# Mutating a minibinder against a DUF2947 family protein

The target is a DUF2947 family protein from Gammaproteobacteria.

Target sequence: MQTTSIDKFPLKWRWTEEEYRLLSPKELAQITPLSMESAKEVWEISLTFPSDKNDFSPSNELFKEITSIEANDENEVKEWLSNKLPKCDIIVSWQPDTAVLTNTDLFIQYWDDFCYGASDDVSVWPKDKSWVLHYWHEEVFWYGKSASV

Starting binder: GKKKEKKAAKAKELIERFEEIIYEDEGEFDELQLMRYEQMLIIAERFLDAIKRGKLTSKMKLGFKGDAKSFSETLEEVEKVFKELAKEFQ

Computed backbone of the complex, before any changes:
């Protein structure tokens, strides 16, 4: 998995500008963009995760214990994510050319700077694929555990 | 009301102009640029649908800052209109 500089990342403005979110240097250093080639590879993997229901829910063939929350309240979402997500490194994928490595602690703290309503369908998962978290542009988070665990 | 409907109609007009520019100038863009611009169009249409449904939230932000030279003026206009509409529904 090849990485690149945050300076070349198309979405860095989300975390480097006061109008959006100005992360500290320590926080920004926890976001490691993937190269375009690697971003496309993880995006293609993410295409296998959704069900056929056209609501960005995880597939029942790959995942079990699928739950969701309407992403309306920042603190309720943080609590829900904290209860679902283990502390680990994660892949966050938006588009064929945009993906980053980060960790669940940073994602939970700033989830509404990673996931924009109306704009984003976001796939989030650990390297071992033991679970998936989807943010659907209709402002719903979906969570599912791998069916093989 | 009437003011929001007028701004929504203007946003739709700008989206249609953006779509026209993408496909008229398609030969100037590489494959990655085309994918980015098509995704920007999809996002803009989702944003307009949310505005029309009266379902704007503080989490609805345009997820792009495209800076293709041939589209920068149109994209800035679309972003500006959508930001103004978002404020009116807050």
């Amino acid at each position: 998995m090849q990485t690149t500089s945050i300076d070349k990342f198309p979405l860095k403005w989300r975390w480097t500008e006061e109008e959006y979110r100005l992360l500290s240097p320590k926080e920004l250093a926890q976001i490691t963009p993937l190269s375009m080639e690697s971003a496309k590879e993880v995006w293609e993997i993410s295409l296998t995760f959704p069900s056929d229901k056209n609501d960005f829910s995880p597939s029942n063939e790959l995942f079990k214990e699928i739950t969701s929350i309407e992403a309306n309240d920042e603190n309720e979402v943080k609590e829900w994510l904290s209860n679902k997500l283990p502390k680990c490194d994660i892949i966050v994928s938006w588009q064929p050319d945009t993906a980053v490595l980060t960790n669940t602690d940073l994602f939970i703290q700033y989830w509404d700077d990673f996931c924009y309503g109306a704009s984003d369908d976001v796939s989030v998962w650990p390297k071992d694929k033991s679970w998936v978290l989807h943010y659907w542009h209709e402002e719903v988070f979906w969570y599912g555990k791998s069916a093989s665990v | 009301g009437k003011k929001k409907e007028k701004k929504a109609a203007k946003a739709k007009e700008l989206i249609e102009r953006f779509e026209e520019i993408i496909y008229e100038d398609e030969g100037e863009f590489d494959e990655l640029q085309l994918m980015r611009y098509e995704q920007m169009l999809i996002i803009a249409e989702r944003f307009l649908d949310a505005i029309k449904r009266g379902k704007l939230t503080s989490k609805m932000k345009l997820g792009f800052k495209g800076d293709a030279k041939s589209f920068s003026e149109t994209l800035e206009e679309v972003e500006k209109v959508f930001k103004e509409l978002a404020k009116e529904f807050q």

All structures and outcomes here are predicted by computation, and none is measured.

## Trial 1: Glu20 to Asn, Gly27 to Asp, Asp67 to Asn

With these mutations the binder ranks far better than the start and becomes the baseline. Binder Asp67, in helix 3, has no stable partner, whereas Asn67 hydrogen-bonds to target Ser119. A neutral amide may suit this acidic site better than a carboxylate. The two helix 1 positions make no lasting contact, but the binder shifts on the target, so no single mutation can take the credit.

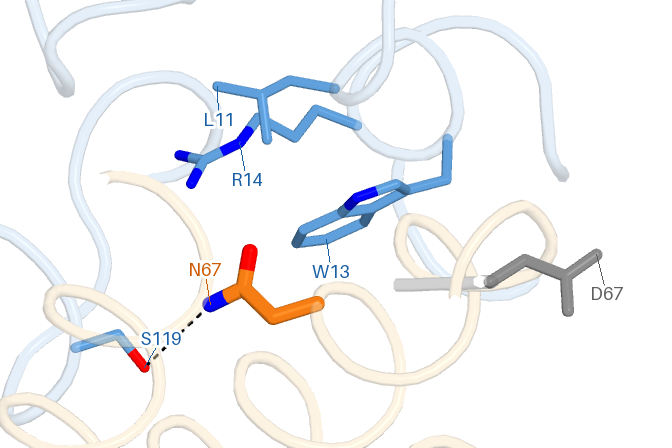
Asp67 to Asn near target Trp13, Arg14 and Ser119, with the old binder overlaid on the new pose, the old side chain gray, the new one orange and target residues blue. Throughout, dashed lines are the polar contacts of just the one model drawn; the text counts only contacts that most of the models share.

## Trial 2: Glu24 to Ser, Gln39 to Leu, Glu45 to Lys

This variant scores far below the baseline and cannot be placed reliably on the target. Of the three original residues, only Gln39 is at the interface, against target Gln95 and Pro96. That does not make it the cause, since the other mutations change the binder's charge.

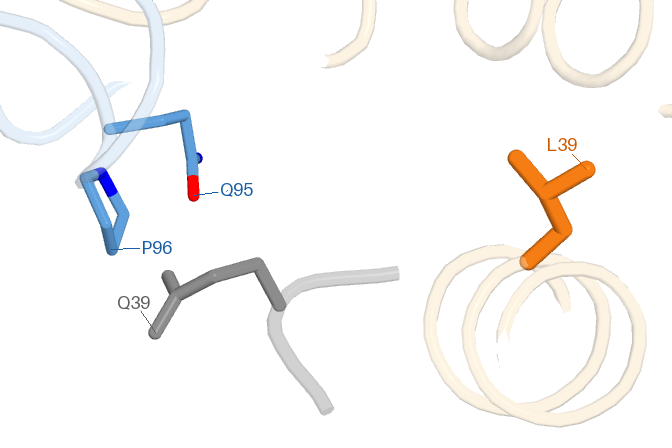
Gln39 to Leu, overlaid on the baseline pose beside target Gln95 and Pro96.

## Trial 3: Glu31 to Leu, Arg46 to Ser, Lys59 to Thr, Lys65 to Met

The set is predicted to be strongly deleterious, and no dependable complex emerges. In the baseline, binder Glu31, Arg46 and Lys65 form salt bridges with target Lys40, Asp121 and Glu19, respectively, while binder Lys59 hydrogen-bonds to the backbone of target Asp112. Removing these complementary charges together probably explains the drop.

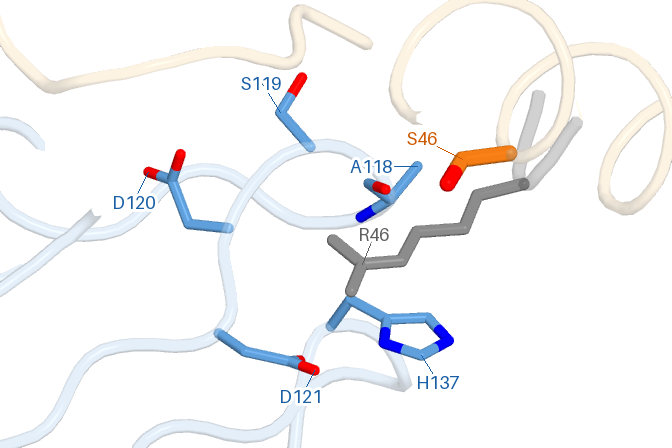
Arg46 to Ser, overlaid on the baseline pose near target Asp121 and His137.

## Trial 4: Leu32 to Pro, Arg46 to His, Lys59 to Arg, Ser70 to Asn

The design ranks far lower, and its placement is uncertain. Binder Leu32 normally rests against target Met36 and Asp97, and proline there may distort helix 2. Histidine at binder position 46, shorter and mostly uncharged, is unlikely to keep the salt bridge to target Asp121.

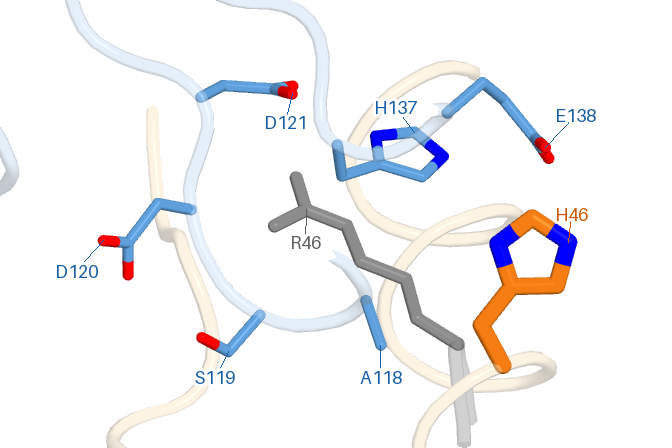
Arg46 to His beside target Asp121, His137 and Glu138.

## Trial 5: Glu31 to Gln, Arg46 to Met, Leu62 to Glu

This combination ranks worse than the baseline. Binder Met46 still lies against target Ala118 and His137 but lacks arginine's hydrogen bonds and salt bridge. Binder Gln31 gives up the pairing with target Lys40. Binder Glu62 keeps a backbone hydrogen bond to target Tyr20 but loses leucine's packing against that residue and target Glu19. Any of these losses could contribute.

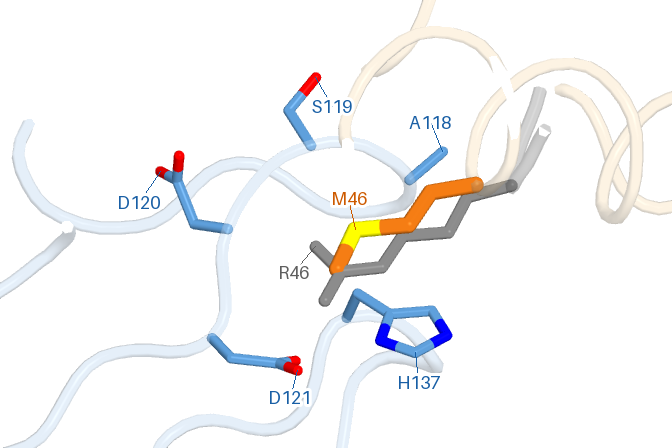
Arg46 to Met among target Ala118, Ser119, Asp121 and His137.

## Trial 6: Gln39 to Leu, Glu45 to Lys, Glu79 to Lys

The result scores far below the baseline, with no trustworthy binding arrangement. Neither binder glutamate has a stable target partner. Gln39 to Leu and Glu45 to Lys recur from trial 2, which casts suspicion on the pair without separating them.

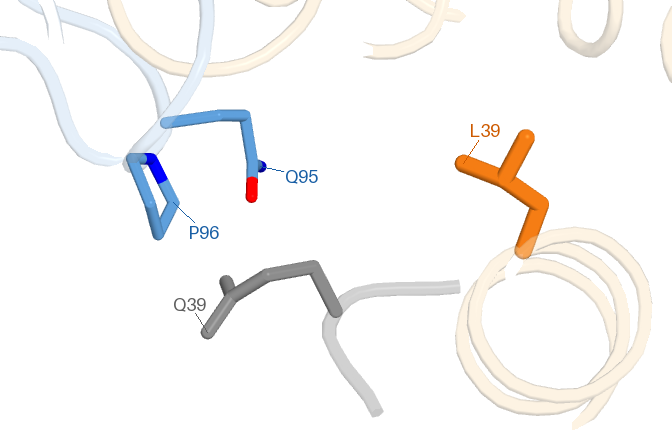
Gln39 to Leu near target Gln95 and Pro96, superimposed on the baseline pose.

## Trial 7: Arg46 to Pro, Arg53 to Gln, Leu62 to Phe, Gly66 to Ser

These mutations rank far worse and leave the binder's position unresolved. They remove the arginines that pair with target Asp121 and Glu138, and put a proline inside helix 2. Binder Gly66 makes backbone hydrogen bonds to target Trp13 and Tyr20, a close approach that a side chain might obstruct.

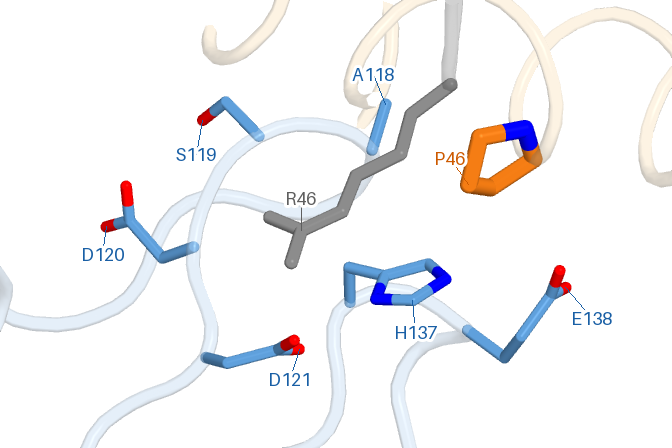
Arg46 to Pro near target Asp121, His137 and Glu138.

## Trial 8: Ala50 to Leu, Ile51 to Leu, Ser58 to Glu

The variant scores above the baseline, and all three mutations carry forward. Binder Leu50 just grazes target Ala118, while the other two make no lasting contact. Elsewhere, binder Leu32 gains packing against target Pro96 and binder Arg36 a hydrogen bond to target Gln95, as binder Gln39 loosens from both. The benefit may come from helix 2 settling differently.

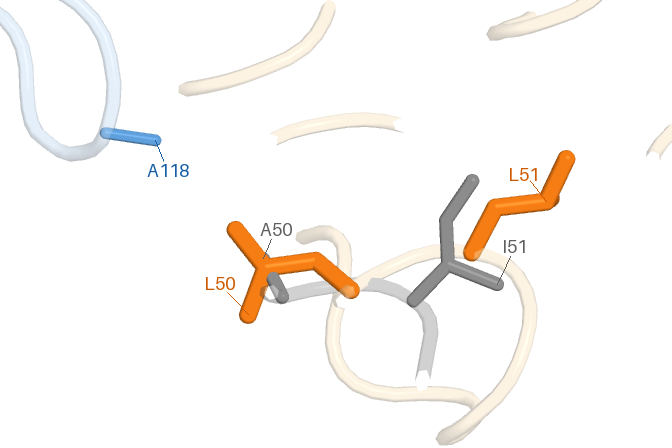
Ala50 to Leu and Ile51 to Leu, with target Ala118.

## Trial 9: Glu24 to Ser, Asp25 to Asn, Phe47 to Gln, Ser70 to Ala

Against the new baseline, this design ranks far lower and yields no reliable complex. Binder Phe47 normally covers target Ala118, and binder Ser70 meets target Pro10. Polar glutamine may be a poor partner for the target's alanine methyl group, though its effect is not isolated.

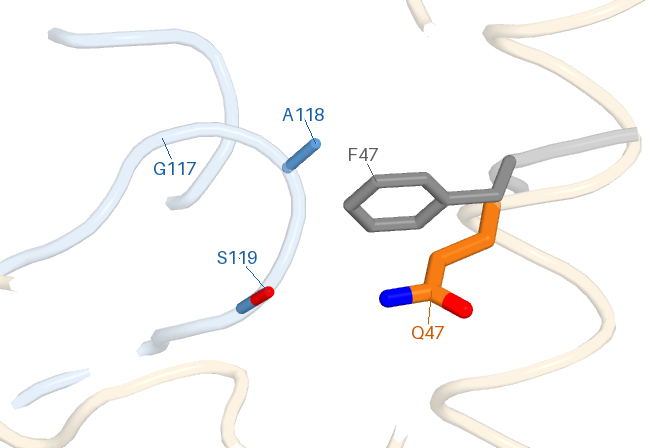
Phe47 to Gln, overlaid on the baseline pose by target Gly117, Ala118 and Ser119.

## Trial 10: Gln39 to Thr, Lys59 to Trp, Leu62 to Met, Gly66 to Val

Together these are predicted to be highly deleterious, with the docking left in doubt. Tryptophan removes the positive charge that binder Lys59 holds beside target Asp112. Branched valine may crowd the spot where the backbone of binder Gly66 meets target Trp13 and Tyr20.

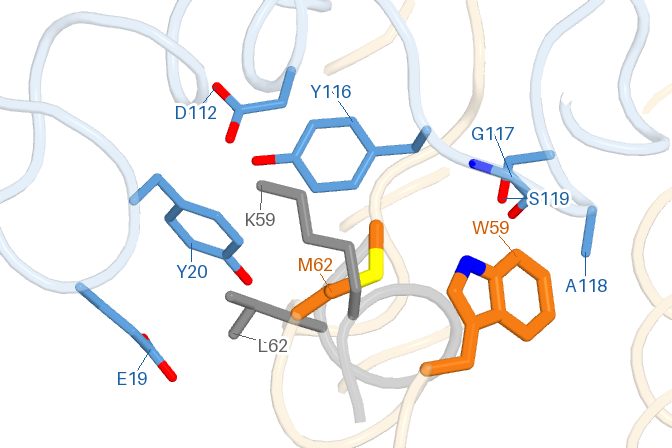
Leu62 to Met and Lys59 to Trp, overlaid on the baseline pose near target Glu19, Tyr20, Asp112 and Tyr116.

## Trial 11: Lys2 to Met, Ala8 to Ile, Phe47 to Met, Leu75 to Asp

This design ranks higher and becomes the baseline. Binder Met47 sits against target Ala118 as phenylalanine does, so the contact needs no aromatic ring. The other mutated positions have no stable target partner. Binder Met35, Gln39 and Arg46 pick up contacts with target Asp97, Gln95 and Asp121, respectively, while some other helix 2 contacts lapse. Which mutation helps is unclear.

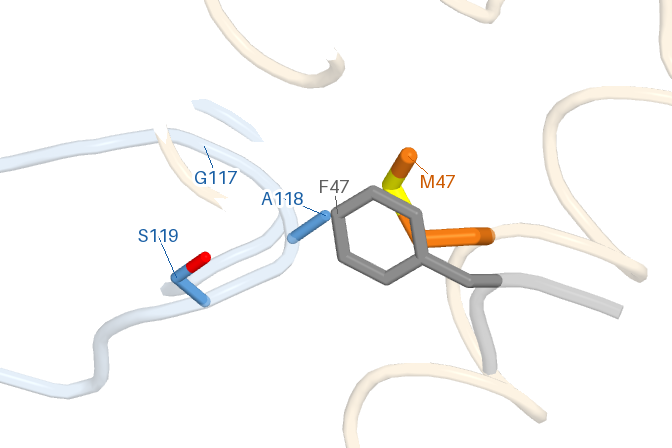
Phe47 to Met beside target Gly117, Ala118 and Ser119.

## Trial 12: Met47 to Ser, Met60 to Ser, Phe71 to Ser

The serine variant scores far below the baseline. Binder Ser47 hardly reaches target Ala118, and binder Ser71 loses target Pro10. Binder Ser60 hydrogen-bonds to target Glu139 but forfeits methionine's packing over target Gly117 and Ala118. The binder also shifts, suggesting that these large nonpolar side chains collectively hold it in place.

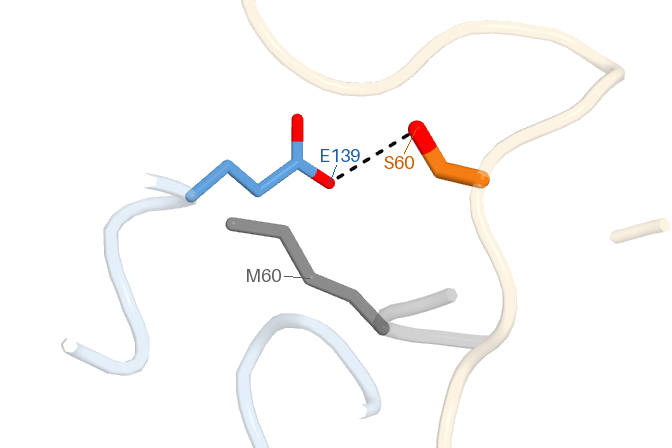
Met60 to Ser near target Glu139, with the old binder overlaid on the new pose.

## Trial 13: Lys6 to Glu, Gln39 to Leu, Ser70 to Ala

The mutations are predicted to be roughly neutral, and the baseline stays. Binder Leu39 rests against target Gln95 as glutamine does. Binder Ala70 cannot make serine's hydrogen bond to the backbone of target Pro10, apparently at little cost.

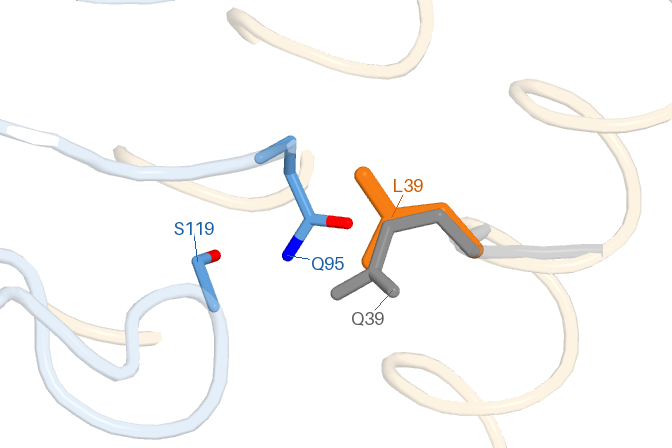
Gln39 to Leu with target Gln95 and Ser119.

## Trial 14: Tyr37 to Phe, Gln39 to Leu, Val81 to Leu

This variant ranks about level with the baseline and is not kept. Among the mutated residues, only Leu39 contacts the target, again at target Gln95. Its repeated tolerance points toward Glu45 to Lys in trials 2 and 6, although the baseline there differs and the contacts offer no explanation.

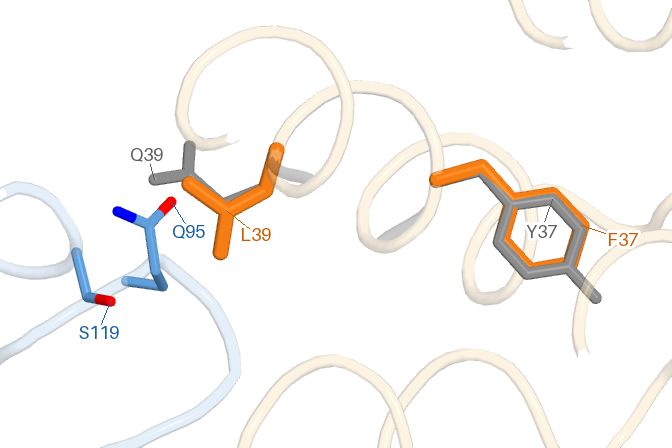
Gln39 to Leu and Tyr37 to Phe, with target Gln95 and Ser119.

## Trial 15: Leu32 to Tyr, Gly63 to Phe, Ser70 to Val

The design ranks far worse. Binder Phe63 presses against target Trp13, Tyr116 and Ser119, which glycine only brushes. However, binder Tyr32 loses target Asp97, and binder Val70 lacks the hydrogen bond to target Pro10. Binder Met47 also leaves target Ala118, and binder Lys59 loses its salt bridge to target Asp112. The added bulk may displace more useful contacts than it creates.

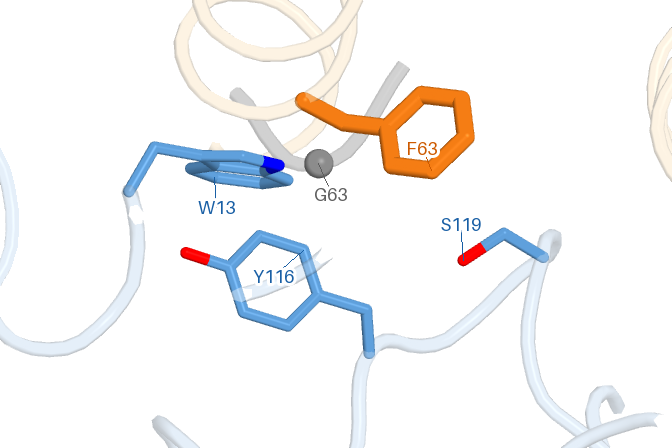
Gly63 to Phe among target Trp13, Tyr116 and Ser119.

## Trial 16: Leu32 to Tyr, Ile43 to Arg, Arg53 to Met, Lys69 to Ile

This set scores far below the baseline. Binder Tyr32 and Arg43 gain hydrogen bonds to target Glu44 and Ser119, but binder Met53 and Ile69 cannot keep the salt bridges to target Glu138 and Glu17. The binder moves, and its Arg46 switches from target Asp121 to target Glu138. Disrupted charge pairing plausibly outweighs the new bonds.

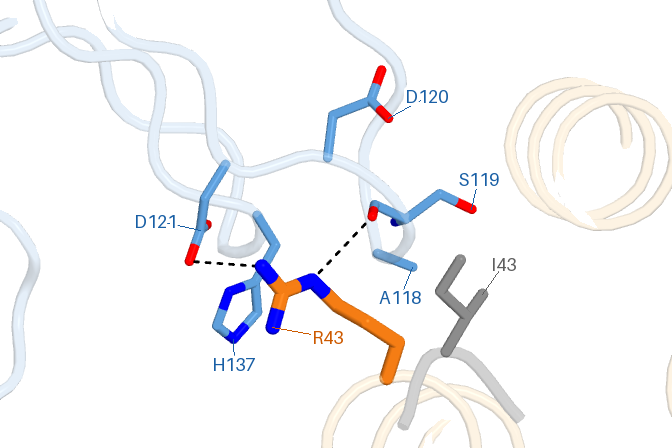
Ile43 to Arg near target Ser119, Asp121 and His137.

## The final design and what this target wants

The best design comes from trial 11, carries the mutations of trials 1, 8 and 11, and ranks far better than the start.

Final binder: GMKKEKKIAKAKELIERFENIIYEDEDEFDELQLMRYEQMLIIAERMLDLLKRGKLTEKMKLGFKGNAKSFSETDEEVEKVFKELAKEFQ

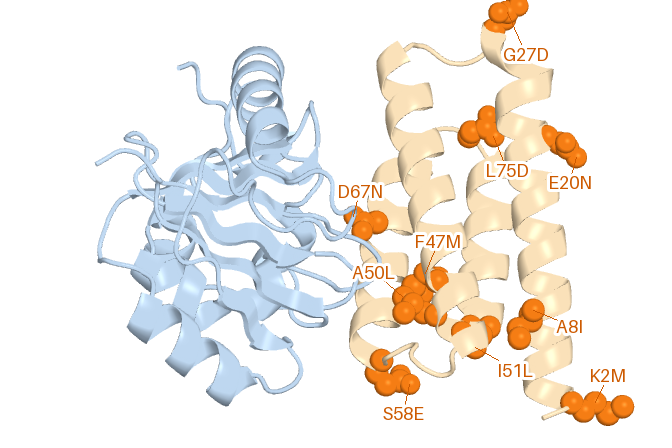
The final complex, with the target pale blue, the binder pale orange and side chains that differ from the start as orange spheres.

The predictions favor positive side chains on binder helices 2 and 3, facing the target's acidic residues. Binder Arg36, Arg46 and Arg53 pair with target Asp97, Asp121 and Glu138, and binder Lys59, Lys65 and Lys69 with target Asp112, Glu19 and Glu17. Every variant that replaces binder Arg46 ranks lower, though always alongside other mutations.

They also favor sizeable nonpolar side chains: binder Met47, Leu50 and Met60 around target Ala118, binder Leu32 and Met35 by target Met36 and Pro96, binder Leu62 against target Tyr20, and binder Phe71 on target Pro10. Binder Asn67 offers a neutral hydrogen-bonding partner for target Ser119. In the final background, binder position 39 tolerates leucine and position 70 alanine.

Because all mutations come in groups, the cautions are inferences. The predictions disfavor stripping the binder's paired charges, shrinking its nonpolar contacts to serine, putting proline in helix 2, enlarging its Gly63 or Gly66, placing tyrosine at its position 32, and possibly reversing the charge of its Glu45.